# Editing a nanobody against a Rhabditida VHS domain protein

The target is a VHS domain protein from Rhabditida, and the sequence used may cover just one domain of it. The nanobody's site is a helical surface where exposed nonpolar side chains lie beside acidic and basic ones.

Target sequence: MGLFGDSASPFDEYIEKVTAEHLTAENWAMILDVCDRVNSDPRAPKNALLSIRKRLNHRDPHVVLLALSVLDSCWSNCGPAFRKEVSSASFISELQSKAVHVSRFAVFFQSFYLSCG

Starting nanobody sequence: QVQLQESGGGLVQAGGSLRLSCAASGSINSRNARGWYRQAPGKLRELVAAISASGNTKYADSVKGRFTISRDNAKNTVYLQMNSLKAEDTAVYYCNAYVGVGGTGYDYWGQGTQVTVSS

Structure prediction before any mutation:
Amino acid sequence: MGLFGDSASPFDEYIEKVTAEHLTAENWAMILDVCDRVNSDPRAPKNALLSIRKRLNHRDPHVVLLALSVLDSCWSNCGPAFRKEVSSASFISELQSKAVHVSRFAVFFQSFYLSCG
Amino acid sequence: QVQLQESGGGLVQAGGSLRLSCAASGSINSRNARGWYRQAPGKLRELVAAISASGNTKYADSVKGRFTISRDNAKNTVYLQMNSLKAEDTAVYYCNAYVGVGGTGYDYWGQGTQVTVSS
């Protein structure tokens, strides 16, 4: 894991905007635009997941729910490279740890990983 | 200046079909993701369907299997084919586009078109 340039990731601004605290609901045009951009660059899946992880750790549960919607959309739309990053042992362990304490993560984890395709 | 214009709304009997169109102009083009949302009186605006530049789609669960979003890039137009309409589909339907680079983009919204489904 490198720490170089992680604060300057091009996905941080996108992910923050689609998961902004003031949003009352998902902006699906923006979320799908993120998915298209993840598919455009070999480094994008890892950078996008790093940005999504930051929002999954946010204190506001609404931001977390929006981030889960982004994660689910990218899984569905972004091909095998993104799915490989989400399937890593470190990320699965991170979600399992959250799922112990927050039922929304538990439901997401069960439906997302156990329905595995 | 109107950049998104909906059309095709109207009154239809339950079980019927309608096709909505959303023509875009100005800075909105085939590289932009588009969507349809709806709002009934006393309710929050909700997603109906969205489509990315590359053709990836998202549908609300309540319309999945009944509605289809599509785009015709030559006409800079997106469509919403609505089949098996129900009374709960009655709402004003709005089209939407996201235009931007990175986090500095803008949402554009049409003025809306009324769909009324009589039982």

Every structure and outcome here is computed, and none is measured. Residues are numbered sequentially along each chain, not by an antibody scheme.

At the start, binder CDR2 residues S52, A53, S54 and N56 hydrogen-bond to target D36. Binder L47 and K58 rest against target W28, A33 meets target A29, Y98 covers target A29, M30 and D33, and D107 hydrogen-bonds to target N27. All edits are to the binder, and each variant is compared with the baseline, the best design so far.

## S52D

Relative to the baseline, S52D is predicted to strongly disfavor complex formation with the target. In CDR2, S52 lies against target L32 and hydrogen-bonds to target D36, whereas the variant cannot be placed reliably. Aspartate would put a carboxylate beside another carboxylate, so repulsion and the loss of a hydrogen-bond donor are likely causes. The baseline is unchanged.

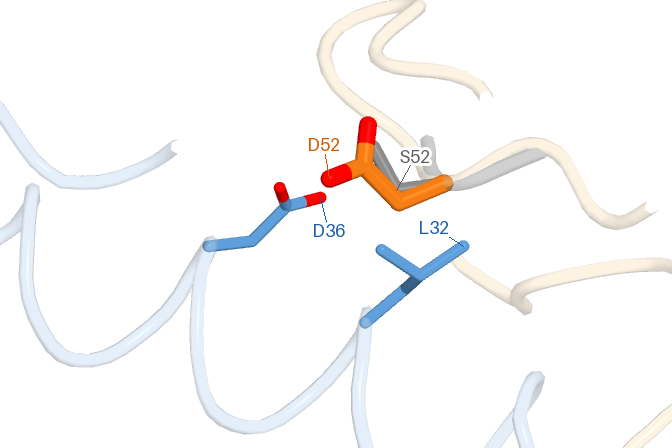
S52D is overlaid on the earlier pose near target L32 and D36, with the old side chain gray, the new one orange and target residues blue. Only one of the repeated predictions is pictured each time, with dashes for its possible hydrogen bonds; the text follows the consensus of the predictions, so the two can differ.

## A33D and T104R

With A33D and T104R, predicted target binding is greatly diminished. Before the edits, A33 in CDR1 contacts target A29, and T104 in CDR3 only grazes target K17. Afterward, no dependable binding arrangement emerges. Either edit could bring like charges together, the aspartate near target D33 and the arginine near target K17, and their effects cannot be separated. Neither is kept.

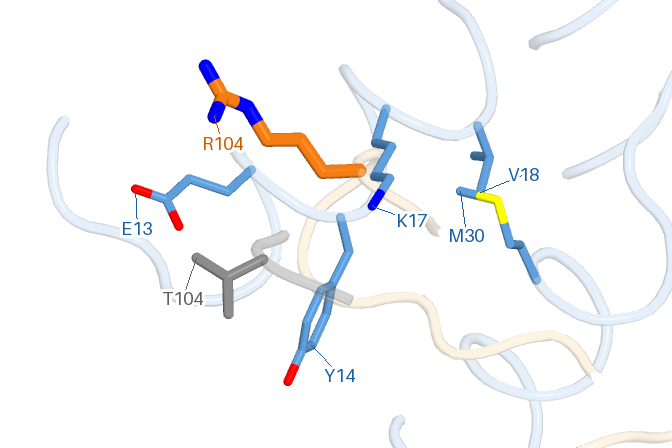
T104R is overlaid on the earlier pose near target E13, Y14, K17, V18 and M30.

## A53S and S54G

With A53S and S54G, the modelled grip on the target is about as tight as before. In CDR2, position 53 exchanges a backbone hydrogen bond to target D36 for one from its new serine. Position 54 loses its side-chain bond to that aspartate but keeps its backbone bond. The hydroxyl in effect moves one residue along, which may explain the even result. The baseline stays.

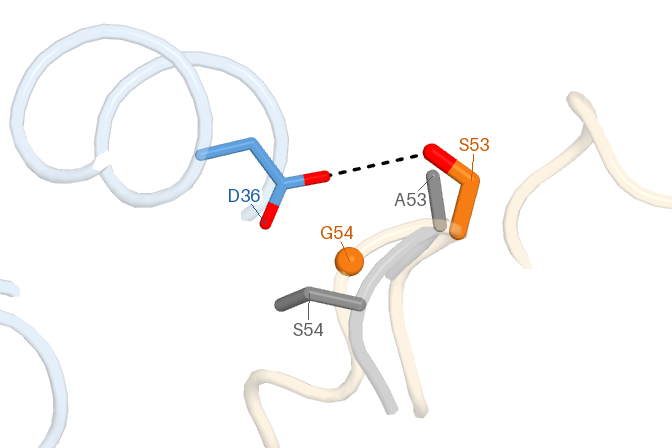
S54G and A53S are shown with target D36.

## A33S and G100D

Our model estimates that A33S and G100D together boost binding. Binder S33 keeps alanine's contact with target A29 and adds a hydrogen bond to that residue's backbone. In CDR3, G100 has no consistent partner, whereas D100 forms a salt bridge with target K17. Both additions pair a polar group with a complementary one, and either could account for the gain. Both edits enter the baseline.

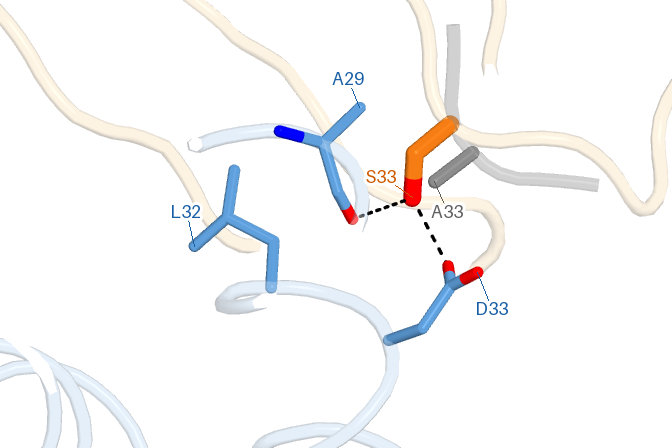
A33S is shown with target A29, L32 and D33.

## S33K and T57M

With S33K and T57M, the predicted interaction with the target suffers badly. Binder K33 touches target A29 and forms a salt bridge with target D33, but loses serine's hydrogen bond. In CDR2, position 57 goes from glancing contact with target L32 and N77 to a backbone hydrogen bond with the latter. Elsewhere, binder D107 loses its bond to target N27. Lysine may be too long for this spot despite its complementary charge, although the methionine could also contribute. Both edits are dropped.

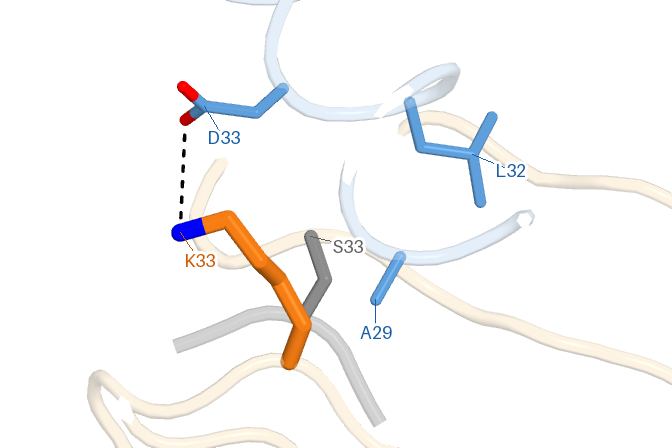
S33K is shown with target A29, L32 and D33.

## N56L

Relative to the baseline, N56L seems to favor complex formation in the prediction. The CDR2 asparagine hydrogen-bonds to target D36 and leans on target N77. Leucine gives up the hydrogen bond, keeps the second contact and reaches target C35. Nonpolar packing appears to be worth more here than another bond to an aspartate that neighboring binder residues already engage. N56L is carried forward.

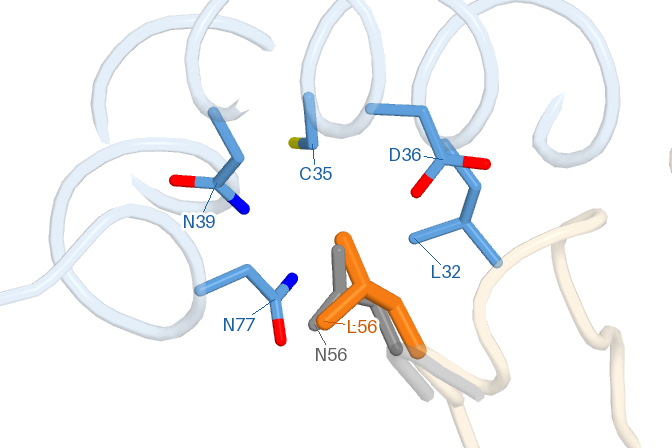
N56L is shown with target L32, C35, D36, N39 and N77.

## A50P and T57V

With A50P and T57V, computed target binding is preserved. In CDR2, proline turns the marginal contact of A50 with target W28 and L32 into closer packing. Position 57 remains peripheral, with threonine skimming target L32 and N77 and valine only the former. The extra packing brings no clear benefit, for reasons the contacts do not reveal. Neither edit is adopted.

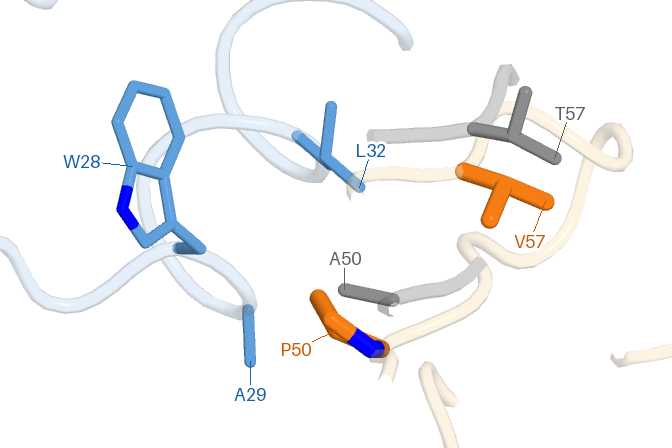
A50P and T57V are shown with target W28, A29 and L32.

## L56P and Y98D

With L56P and Y98D, the expected grip on the target is far looser than before. In the baseline, L56 sits against target C35 and N77, and Y98 in CDR3 against target M30. The variant has no trustworthy placement. Proline could distort CDR2, while aspartate replaces an aromatic ring with a negative charge near target M30 and D33. Either could be damaging, and both are discarded.

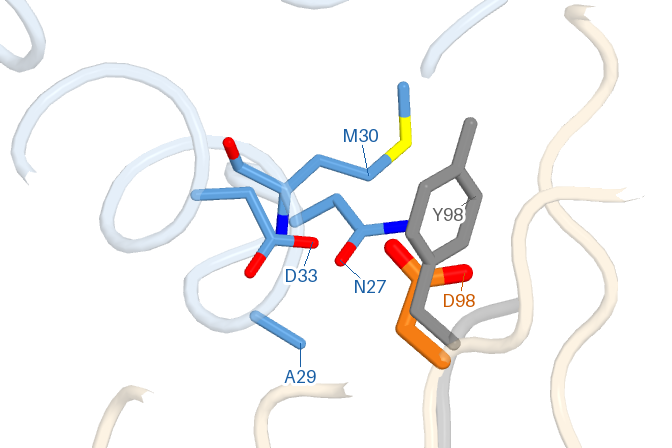
Y98D is shown with target N27, A29, M30 and D33.

## S54K and D107N

Our model estimates that S54K with D107N boosts binding. Binder K54 retains the backbone hydrogen bond to target D36 and lies against that residue, replacing serine's side-chain bond. In CDR3, N107 hydrogen-bonds to target N27 just as aspartate does. Both edits make the binder's net charge more positive, which may suit the acidic stretch around target D33 and D36, although no new salt bridge appears. The pair joins the baseline.

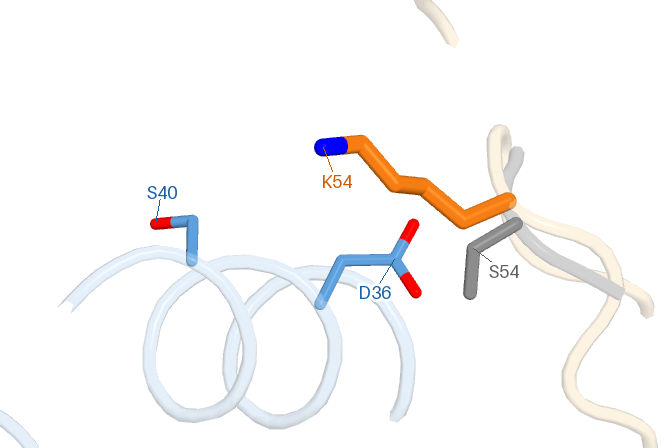
S54K is shown with target D36 and S40.

## S33I and R34W

With S33I and R34W, the modelled interaction with the target benefits. Isoleucine gives up serine's hydrogen bond but spreads across target A29, L32 and D33. Next door in CDR1, R34 only brushes target A29, and W34 has no persistent target contact.

The wider interface also shifts. Binder K54 gains contact with target N39 and S40, and D100 gains a backbone hydrogen bond to target R37. Meanwhile, A50 parts from target W28, S52 from target L32 and N107 from target N27. Fuller packing at binder position 33 is a plausible cause of the gain, but tryptophan may help indirectly by reshaping the binder. Both edits are carried forward.

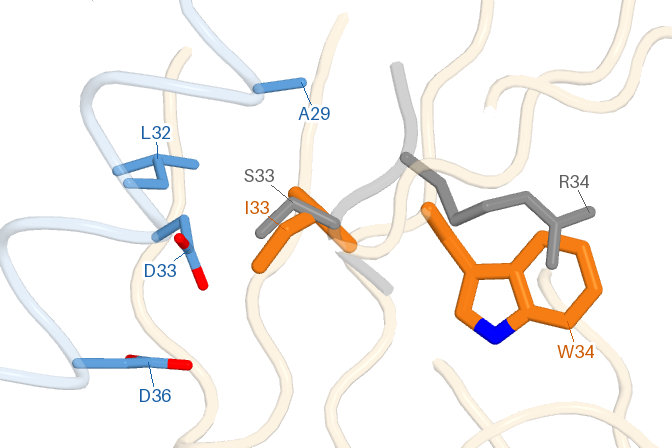
S33I and R34W are shown with target A29, L32, D33 and D36.

## I33V

Relative to the baseline, I33V seems to leave predicted complex formation unaffected. Valine contacts target A29, L32 and D33 as isoleucine does, and binder S52 regains contact with target L32. The shorter branched side chain apparently covers this patch about equally well. The baseline retains I33.

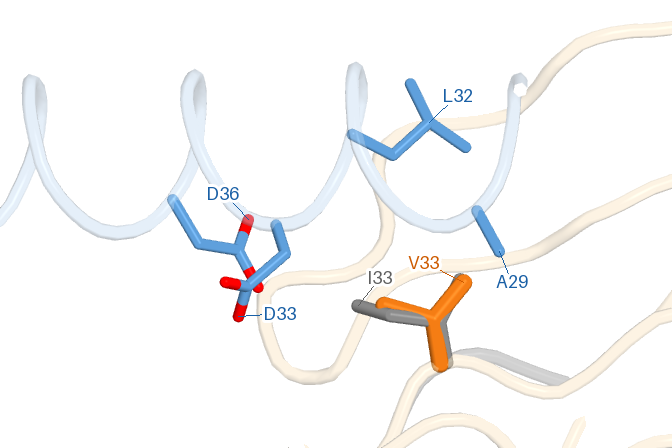
I33V is shown with target A29, L32, D33 and D36.

## I33V and G103T

With I33V and G103T, modelled target binding is preserved. Valine here meets target A29 and D33, while target L32 is contacted by binder S52 instead. In CDR3, G103 makes a backbone hydrogen bond to target K17, whereas threonine only skirts target E13 and K17. Since I33V alone is neutral, that bond appears dispensable. The baseline is unchanged.

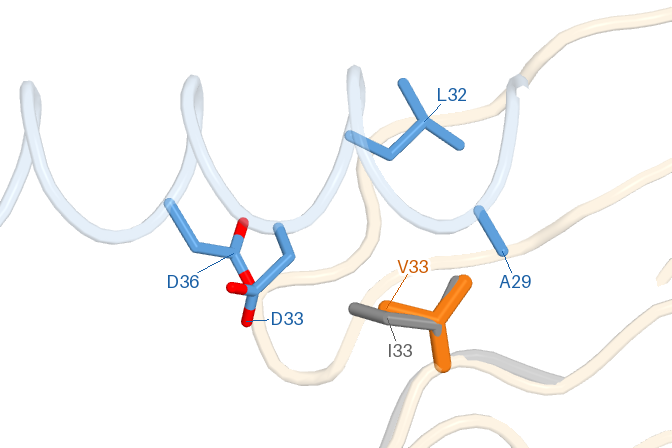
I33V in this variant is shown with target A29, L32, D33 and D36.

## S52D and G103L

With S52D and G103L, the predicted grip on the target is much looser than before. The baseline has hydrogen bonds from S52 to target D36 and from G103 to target K17, but the variant settles into no credible complex. S52D alone has a similar effect on the starting design, so repulsion from target D36 may be explanation enough. The effect of leucine remains unknown, and neither edit is kept.

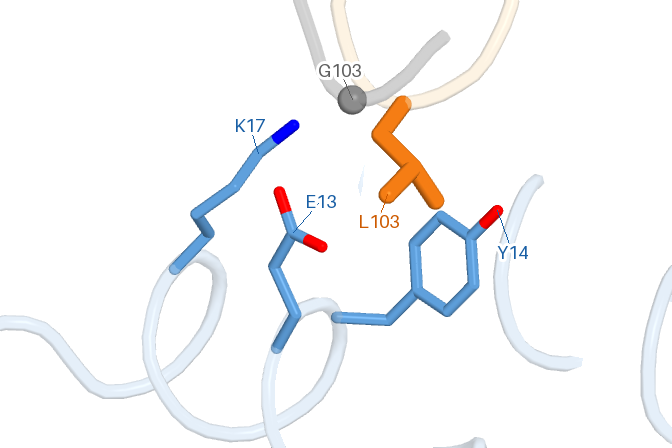
G103L is overlaid on the earlier pose near target E13, Y14 and K17.

## I33N and S52A

Our model estimates that I33N with S52A sharply diminishes binding. Asparagine hydrogen-bonds to the backbone of target A29 and contacts target A29 and D33, but no longer target L32. Binder A52 touches that leucine but has no hydroxyl to offer target D36.

Elsewhere, binder Y37 bonds to the backbone of target W28, and binder A50 moves against the same residue. D100 switches its salt bridge from target K17 to target R37, and K54 loses target N39 and S40. The new contacts apparently fail to offset the missing hydroxyl, the lost nonpolar packing, or both. The baseline stays.

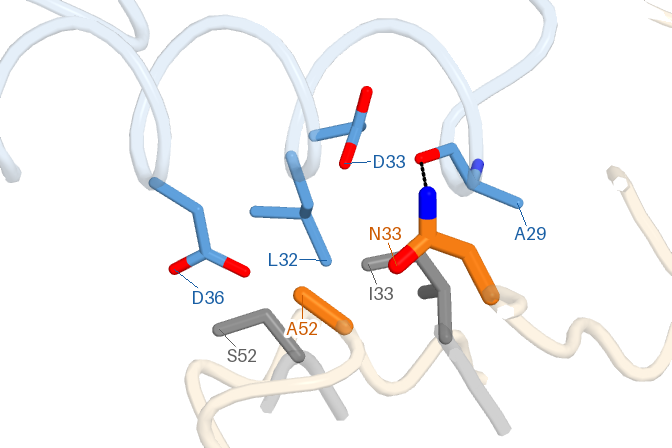
I33N and S52A are shown with target A29, L32, D33 and D36.

## R31M and S52T

With R31M and S52T, the computed interaction with the target suffers greatly. In CDR1, R31 lightly touches target S40, while methionine finds no lasting partner. Binder T52 keeps the hydrogen bond to target D36 and presses against target L32 and D36, but K54 loses target N39 and S40. Threonine's extra methyl group may displace CDR2, or losing arginine's charge may weaken attraction to the acidic patch. Both edits are dropped.

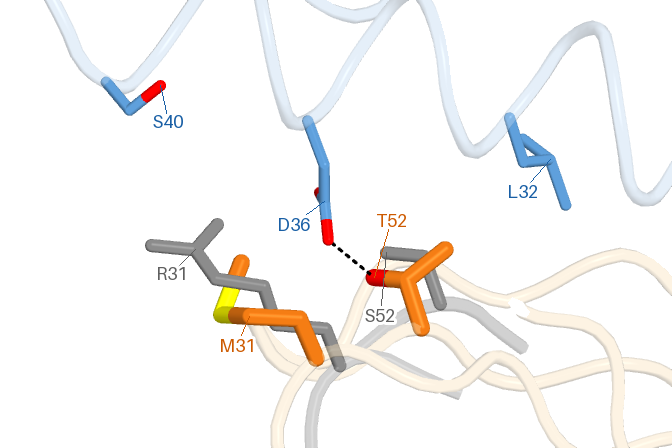
S52T and R31M are shown with target L32, D36 and S40.

## A53K and Y98M

Relative to the baseline, A53K with Y98M is predicted to disfavor complex formation. Binder K53 keeps the backbone hydrogen bond to target D36 and adds a salt bridge with target D33, but approaches the like charge of target R37. Methionine preserves tyrosine's contacts with target A29 and M30 while losing target D33.

In addition, binder S52 regains target L32 and D100 forms a salt bridge with target R37, whereas I33 loses target L32 and K54 loses target N39 and S40. Repulsion and reduced packing may outweigh the new ion pairs. Neither edit is adopted.

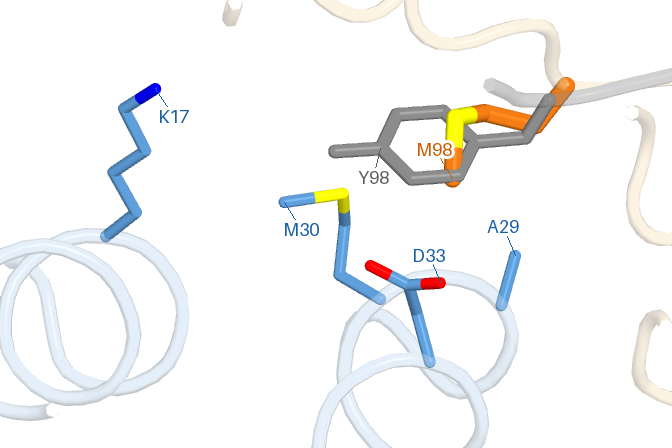
Y98M is shown with target K17, A29, M30 and D33.

## The final design: A33I, R34W, S54K, N56L, G100D and D107N

The best design overall is the baseline established by S33I and R34W. It is predicted to bind far better than the start, and its interface is modelled with confidence.

Final nanobody sequence: QVQLQESGGGLVQAGGSLRLSCAASGSINSRNIWGWYRQAPGKLRELVAAISAKGLTKYADSVKGRFTISRDNAKNTVYLQMNSLKAEDTAVYYCNAYVDVGGTGYNYWGQGTQVTVSS

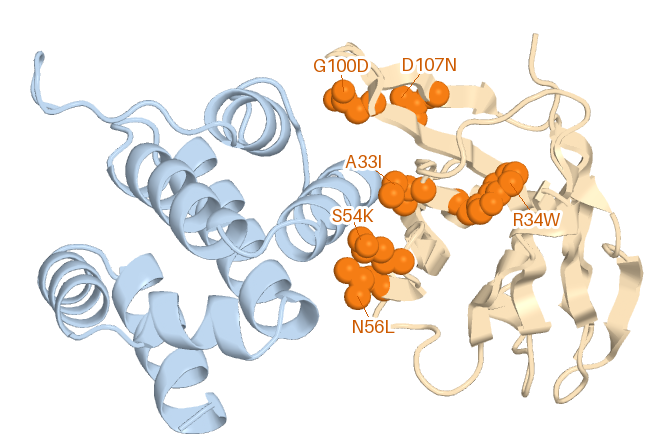
The whole final complex is shown with the target pale blue, the binder pale orange and side chains that differ from the start as orange spheres.

## What the predictions favor

The predictions favor a binder that hydrogen-bonds to target D36 through the side chain of S52 and the backbone at positions 53 and 54, with nonpolar packing close by. Leucine suits position 56, against target C35 and N77, and is the only improvement isolated by a single edit. Isoleucine or valine suits position 33, over target A29, L32 and D33. Y98 supplies an aromatic surface over target A29, M30 and D33, while L47 and K58 meet target W28.

Around this core, the favored design has an acidic D100 facing target K17 and a long K54 reaching target N39 and S40. These residues, like binder W34 and N107, arrive in paired edits, so their individual value is uncertain.

The clearest thing to avoid is aspartate at binder position 52, and variants carrying alanine or threonine there also fare poorly. Paired edits further caution against aspartate, lysine or asparagine at 33, lysine at 53, proline at 56, and aspartate or methionine in place of Y98. An added salt bridge does not ensure better predicted binding, and the fit around target L32 and D36 appears to matter more.